# Mutations in a minibinder against an AB hydrolase-1 domain-containing protein

The target is an AB hydrolase-1 domain-containing protein from leotiomyceta.

Target sequence: MAPTVFFVPGLWEGPSVFNRVSSLLAKDGIKSEFATLRSTGTTSPGNPSMNDDILGIRADLEPIVARGEDVVLVLHSAGGFLGSAACEGLVAKHRRERGEKGGVVGIVFTAAGILEVGQPHPPMAAFTIIEGGGMYCRDPETALFGDLPQSERPALLASLKTQPAENWDNGTVSYCGWKDVPSVYLICEKDTVIPPPVQELCAALTGSRIERCSAGHVPQLSQPERVVEVIKGAIAEFSS

Starting binder sequence: GLMEMFKEILEEVKNGNYSKLTAMYRLNNIDFGETGDFEDMIEQIDEMLEETDDEDIKDLLEYMKDLVEFLKEAKS

Co-folded model of the target and the binder:
Amino acid sequence: MAPTVFFVPGLWEGPSVFNRVSSLLAKDGIKSEFATLRSTGTTSPGNPSMNDDILGIRADLEPIVARGEDVVLVLHSAGGFLGSAACEGLVAKHRRERGEKGGVVGIVFTAAGILEVGQPHPPMAAFTIIEGGGMYCRDPETALFGDLPQSERPALLASLKTQPAENWDNGTVSYCGWKDVPSVYLICEKDTVIPPPVQELCAALTGSRIERCSAGHVPQLSQPERVVEVIKGAIAEFSS
Amino acid sequence: GLMEMFKEILEEVKNGNYSKLTAMYRLNNIDFGETGDFEDMIEQIDEMLEETDDEDIKDLLEYMKDLVEFLKEAKS
């Protein structure tokens, strides 16, 4: 049975960002499930932090794993370190050691950020703006959607959500799933949010097999067929 | 200035406070609204490259040089 694909969005986007990819996967009989970040659409004060997002992703992932399903994570942007941290104790090999079936068997990173245990969160001022209690993407039409047709951009811009202005990034990760499962990194050559040299280092650090595309920061919107191709190749590789 | 920021980041790596990836994140968040003597900056970076055996420091210096070269082209 093919593994379930579990998508984790980055900041400012909802799980619907993956709909084009998930619809294509469904045509090939591959199921999709999605995380929701607790912080998305919220503002300071009283805000969820990145650690609350990790817990929320975990809460979405646990029921799938508890059914005994194998899962491939597809992690976008900040979802890279959030999703990688969230799968602690849910990795298939660790569950098998406990006599349990299923779990995470691999990771696909798409334009993803990586954090090492105990390292500080990256500074974000260069690509964010703060307005009221919200943290927003700076120049989001260019940064997020510059490789998409102009006719699509207004609806996509209107769909963007905030994260909290304060303290979202005040934390570290305590687990890196990529140390325990194989991974593939899809480098987006036109990404200006996480520039290609940073993506290259992330891919090397995680020991990922490298794939490439000419997309900007959100390849699941602009090049969904390529993302599907990478996911399917990763599933086949992780199964062998 | 820019070279001072670069040197501070390199010291954090040398002191074990930053991983190479953390340093790269810092470099990509610097506000480059400055002008300067980019050729002198490149020369200083080249001198530092000759003086180190540390592969992580070498990789960071090469990246810093690419940033300065990009800024030089963008402002010329």

All structures and binding changes come from a model's predictions for each variant, not from measurement.

## S19N/N29D

If S19N/N29D is introduced into the starting binder, predicted binding weakens sharply. In the starting design, binder Ser19, in a loop, hydrogen-bonds to target Glu116 and Gln119, while Asn29, in helix 2, hydrogen-bonds to the backbone of target Ala125 and Ala126. The mutant cannot be placed reliably on the target. Negative charge at position 29 may suit that backbone poorly, but neither mutation is isolated.

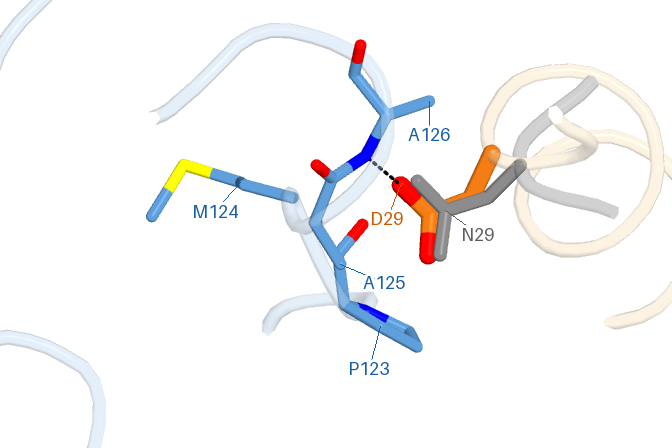
N29D beside target Pro123, Met124, Ala125 and Ala126, with the old side chain gray, the new one orange and target residues blue. Here and below, any dashes link polar atoms that lie close in one sampled model; the text follows the consensus of the predictions, so the two can differ.

## F32A/L71W

Consider F32A/L71W: relative to the starting design, predicted affinity is raised. Neither binder position 32 in helix 2 nor 71 in helix 4 touches the target consistently, before or after, so the contacts do not explain the gain. This mutant becomes the running best.

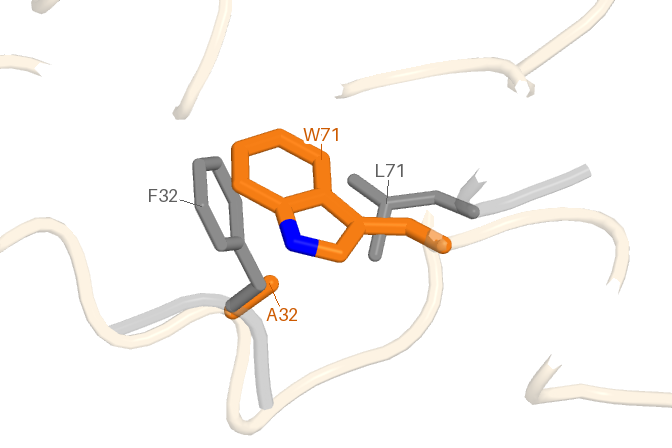
F32A/L71W, with no target residue near enough to draw.

## M24L

Modelled binding strength for the M24L mutant is far higher than for the running best, and the mutation is kept. In helix 2, Met24 lies against target Pro197, Val198 and Leu201, whereas leucine retains only Val198 and Leu201.

Elsewhere, binder Leu21 exchanges target Cys202 for Leu205, binder Asn28 reaches target Val198, and binder Tyr63 reaches target Glu200. Binder Ser19 loses its hydrogen bond to target Glu116, and binder Lys20 leaves target Leu201. The shorter, branched leucine may let this design settle differently, though the size of the gain is not clearly explained.

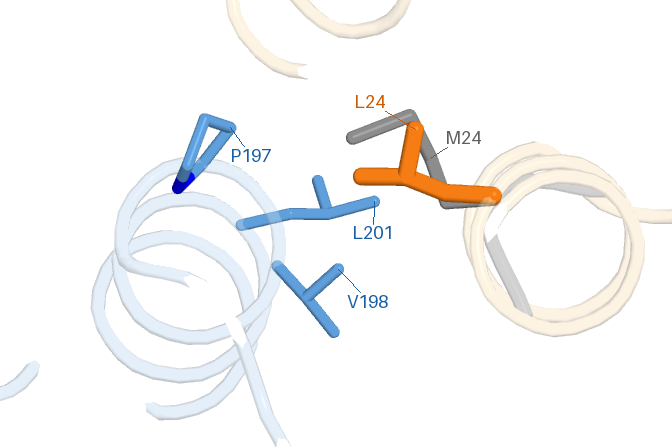
M24L with target Pro197, Val198 and Leu201.

## Y63F/F70D

The substitution set Y63F/F70D is predicted to underperform the running best by a wide margin. In helix 4, position 63 shifts from target Glu200 and Leu201 to Pro197 and Val198. Binder Phe70 covers target Thr192, Pro195 and Pro196, whereas aspartate makes no lasting contact, and binder Asn28, Asp66 and Leu67 also lose packing. A carboxylate is plausibly a poor partner for nonpolar proline rings, although Y63F may contribute.

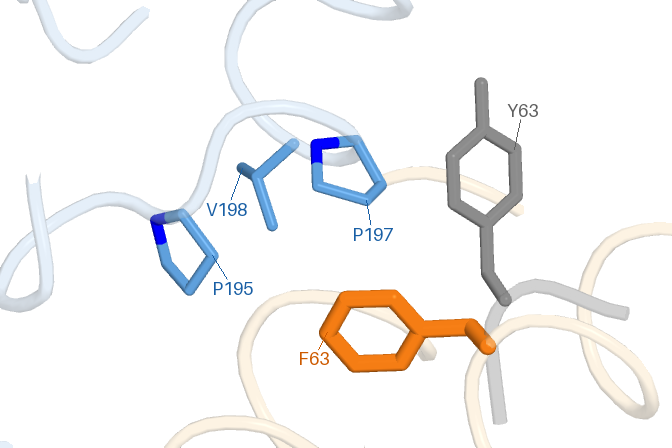
Y63F with target Pro195, Pro197 and Val198, the old binder superimposed on the new pose.

## V13I/D31L

The bottom line on V13I/D31L is improved predicted binding, and both mutations are carried forward. Neither position 13 in helix 1 nor 31 in helix 2 has a stable target contact in either design. However, binder Lys20 regains target Leu201, and binder Leu21 adds target Glu116 and Gln119. The more hydrophobic side chains may act indirectly, through the binder's own packing.

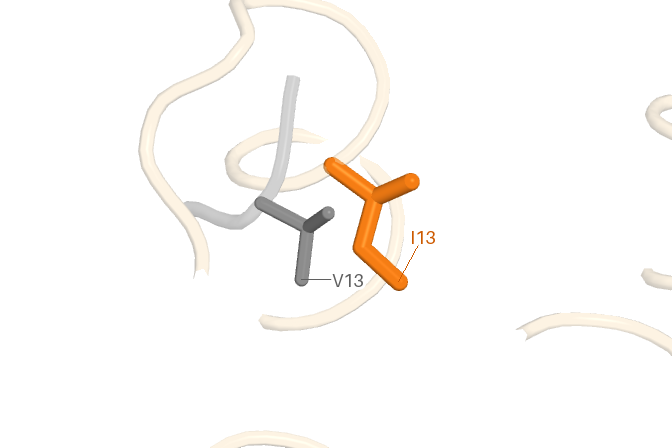
V13I, with no target residue within drawing distance.

## F70W

If F70W is introduced, binding is expected to stay about the same. Tryptophan keeps the phenylalanine's contacts with target Thr192, Pro195 and Pro196 and extends to Asp191 and Pro197. The wider coverage brings no evident benefit, so binder Phe70 stays.

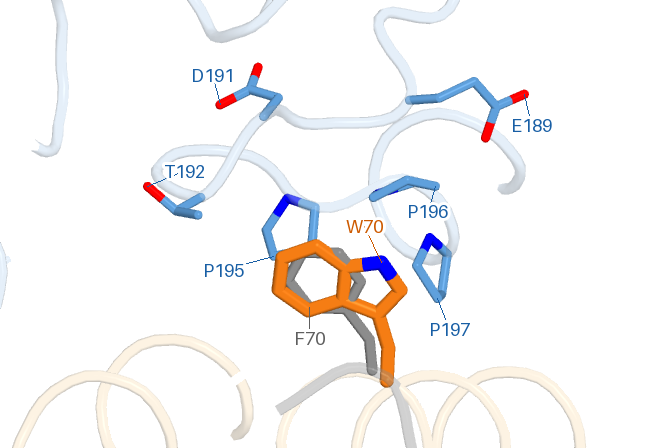
F70W with target Asp191, Thr192 and Pro195 to Pro197.

## F70V

With F70V, predicted affinity is neither raised nor lowered. Valine gives up target Thr192, Pro195 and Pro196 and rests on Pro197 alone. An aromatic ring thus appears dispensable, suggesting that the Y63F/F70D penalty involves more than the loss of this ring.

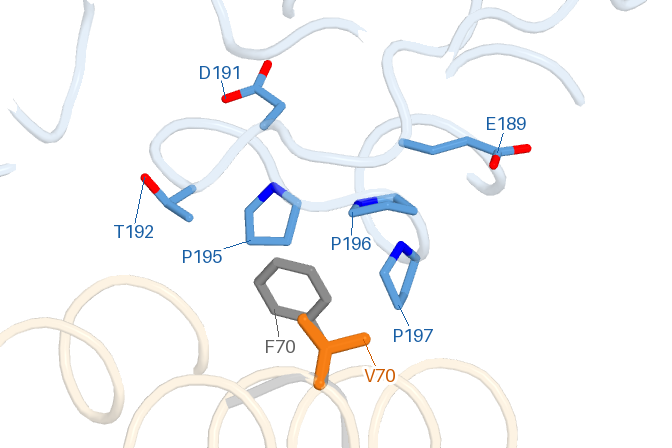
F70V near target Thr192, Pro195, Pro196 and Pro197.

## L21Y/F70L

Computed binding strength for the L21Y/F70L mutant seems lower than for the running best. In helix 2, Leu21 sits among target Ile114, Glu116, Gln119, Leu201 and Leu205. Tyrosine instead meets target Leu115, His121, Pro122, Val198 and Cys202, hydrogen-bonding to His121. Binder Leu70 retains only target Pro196.

Binder Tyr25 and Asn28 lose their hydrogen bonds to the backbone of target Ile114 and Val193, respectively. Since position 70 tolerates valine, the likelier cause is the bulky tyrosine displacing its helix 2 neighbors.

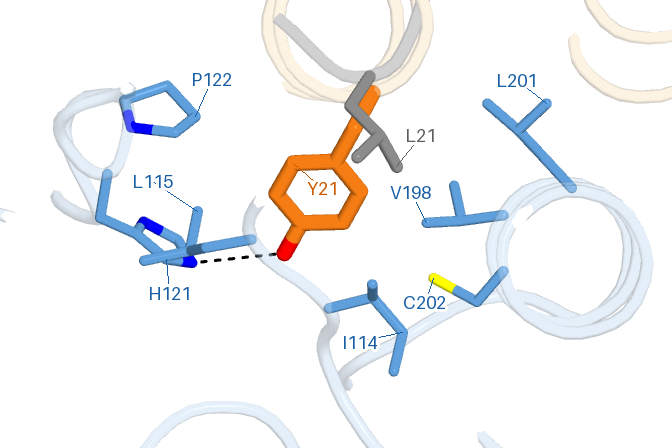
L21Y among target Ile114, Leu115, His121, Pro122, Val198, Leu201 and Cys202.

## N28F

Set against the running best, N28F is predicted to underperform. Asn28, in helix 2, hydrogen-bonds to the backbone of target Val193 and touches Pro195 and Val198. Phenylalanine cannot form that bond and lies against target Ala126, Phe127 and Pro195. Binder Asn29 also loses target Met124, and binder Ala32 loses target Phe127. The new nonpolar contact apparently fails to repay these losses.

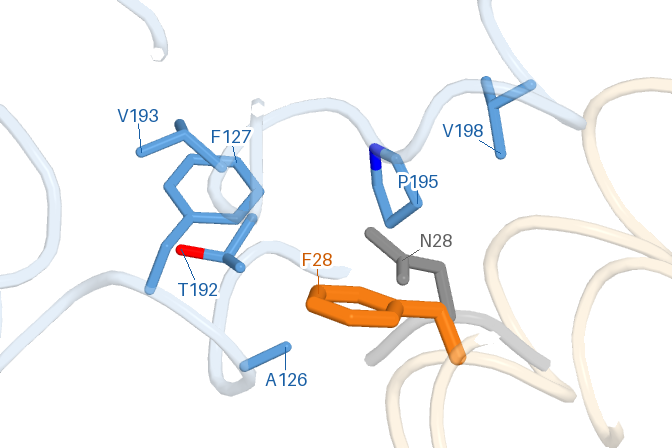
N28F with target Ala126, Phe127, Val193, Pro195 and Val198.

## L24M/N29S

Overall, L24M/N29S leaves predicted binding unaffected. Binder Met24 recovers target Pro197, while Ser29 loses the asparagine's backbone hydrogen bonds and only grazes target Pro123, Ala126 and Phe127. The contacts do not explain why undoing M24L has no apparent cost here; the accompanying serine or the V13I/D31L background may matter.

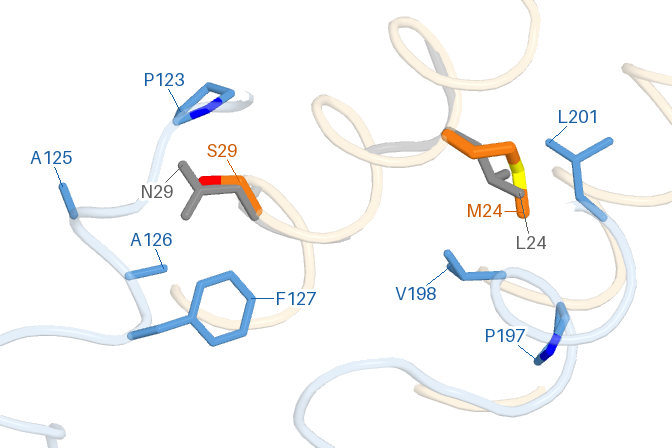
L24M/N29S with target Pro123, Ala125 to Phe127, Pro197, Val198 and Leu201.

## F70I

If F70I is introduced, modelled binding remains much the same. Isoleucine leans on target Pro196 and Pro197 in place of the phenylalanine's Thr192, Pro195 and Pro196, and binder Trp71 loses target Thr192. These prolines seem to accept nonpolar partners of varied shape.

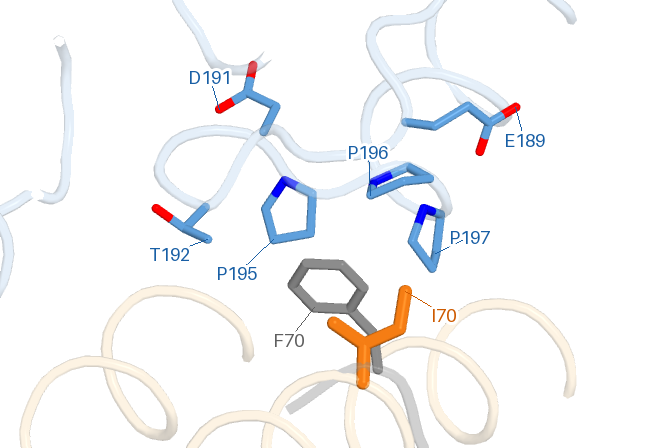
F70I beside target Thr192 and Pro195 to Pro197.

## D66A

Consider D66A: predicted affinity is essentially unchanged. Aspartate and alanine at this helix 4 position both touch target Pro197, which suggests that the contact does not need the carboxylate.

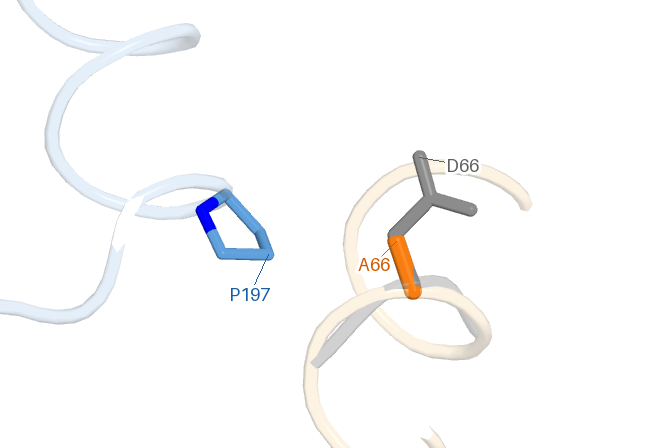
D66A next to target Pro197.

## N29W/Y63I

Predicted binding strength for the N29W/Y63I mutant falls below that of the running best. Binder Trp29 contacts target Pro123 and Ala126 but lacks the asparagine's backbone hydrogen bonds. Binder Ile63 keeps target Leu201 and trades Glu200 for Pro197. Serine at position 29 loses the same bonds without a net penalty, so tryptophan's bulk or the change at 63 may be responsible.

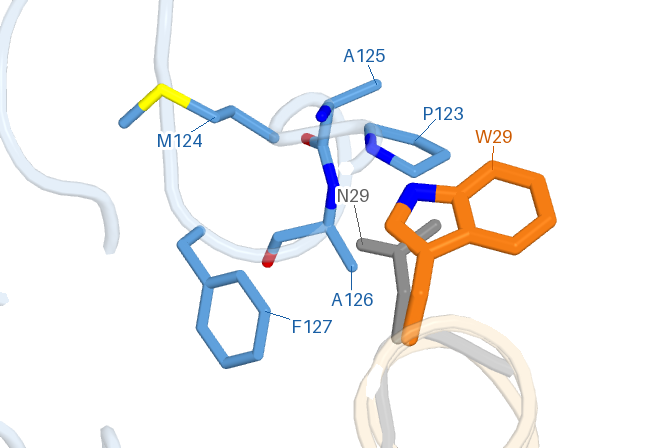
N29W with target Pro123 through Phe127.

## Y63H

The substitution Y63H is predicted to match the running best. Histidine preserves the tyrosine's packing against target Glu200 and Leu201, so a smaller polar ring appears sufficient for this partly charged, partly nonpolar patch.

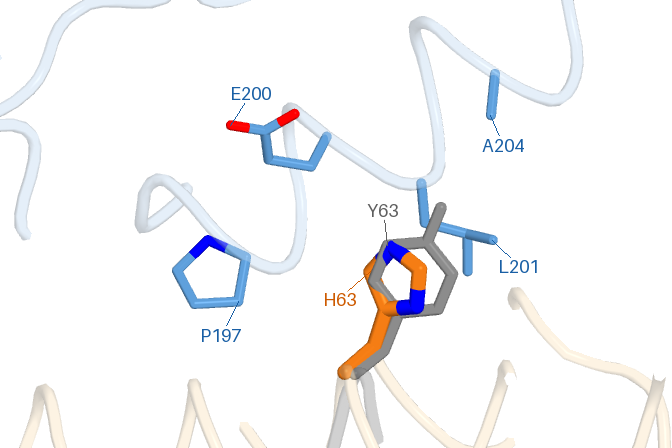
Y63H with target Pro197, Glu200, Leu201 and Ala204.

## S19N/N29S

The net result of S19N/N29S is little change in predicted binding. Binder Ser19 now only brushes target Gln119, and asparagine forms a hydrogen bond to target Glu116. Binder Ser29 again gives up the bonds to target Ala125 and Ala126. These effects may cancel, or both may be small. The contrast with S19N/N29D points to aspartate as the liability there, although the backgrounds differ.

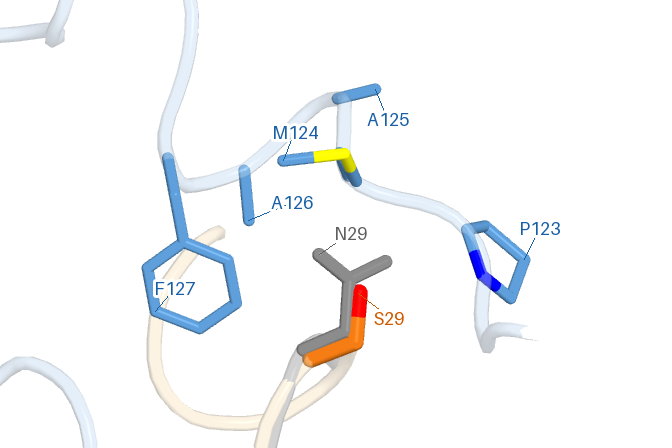
N29S alongside target Pro123 through Phe127.

## L24M/A32G

If L24M/A32G is introduced, binding is expected to hold roughly level. Binder Met24 again adds target Pro197, while Gly32 reduces the alanine's packing against target Phe127 to a glancing touch. Binder Asn28 and Trp71 pick up target Phe127, possibly compensating. Leucine's advantage at position 24 therefore seems to depend on the surrounding sequence.

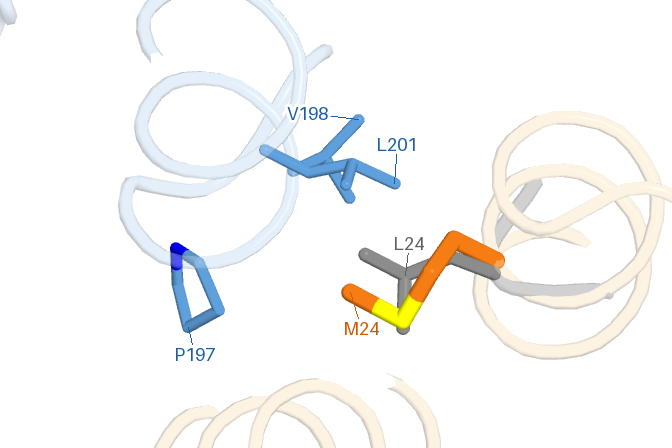
L24M with target Pro197, Val198 and Leu201.

## V13I/M24L/D31L/F32A/L71W

The best design overall combines F32A/L71W, M24L and V13I/D31L. It is predicted to bind far better than the starting design, with a confidently modelled interface.

Final binder sequence: GLMEMFKEILEEIKNGNYSKLTALYRLNNILAGETGDFEDMIEQIDEMLEETDDEDIKDLLEYMKDLVEFWKEAKS

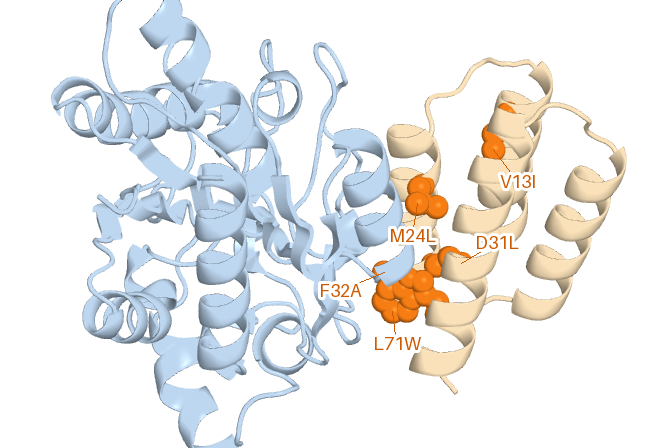
The final complex, with the target pale blue, the binder pale orange and side chains that differ from the start as orange spheres.

The predictions favor a binder whose helix 2 combines aliphatic packing with hydrogen bonds to the target backbone. Binder Leu21 and Leu24 together cover target Ile114, Val198, Leu201 and Leu205, though methionine serves at 24 in some combinations. Binder Tyr25 and Asn28 bond to the backbone of target Ile114 and Val193, and both mutants that lose the Asn28 bond fare worse. Position 29 suits a small, neutral, polar residue such as asparagine or serine.

On helix 4, the predictions favor tyrosine or histidine at 63, facing target Glu200 and Leu201, and a nonpolar residue from valine to tryptophan at 70, facing target Pro195 to Pro197. Binder Ala32 and Trp71, which ultimately touch target Phe127 and Thr192/Pro195 respectively, are supported as a pair, as are binder Ile13 and Leu31, which lack steady target contacts.

The predictions disfavor phenylalanine at binder position 28. On the less certain evidence of paired mutations, they also argue against aspartate at 29 or 70, bulky aromatics at 21 or 29, and phenylalanine or isoleucine at 63.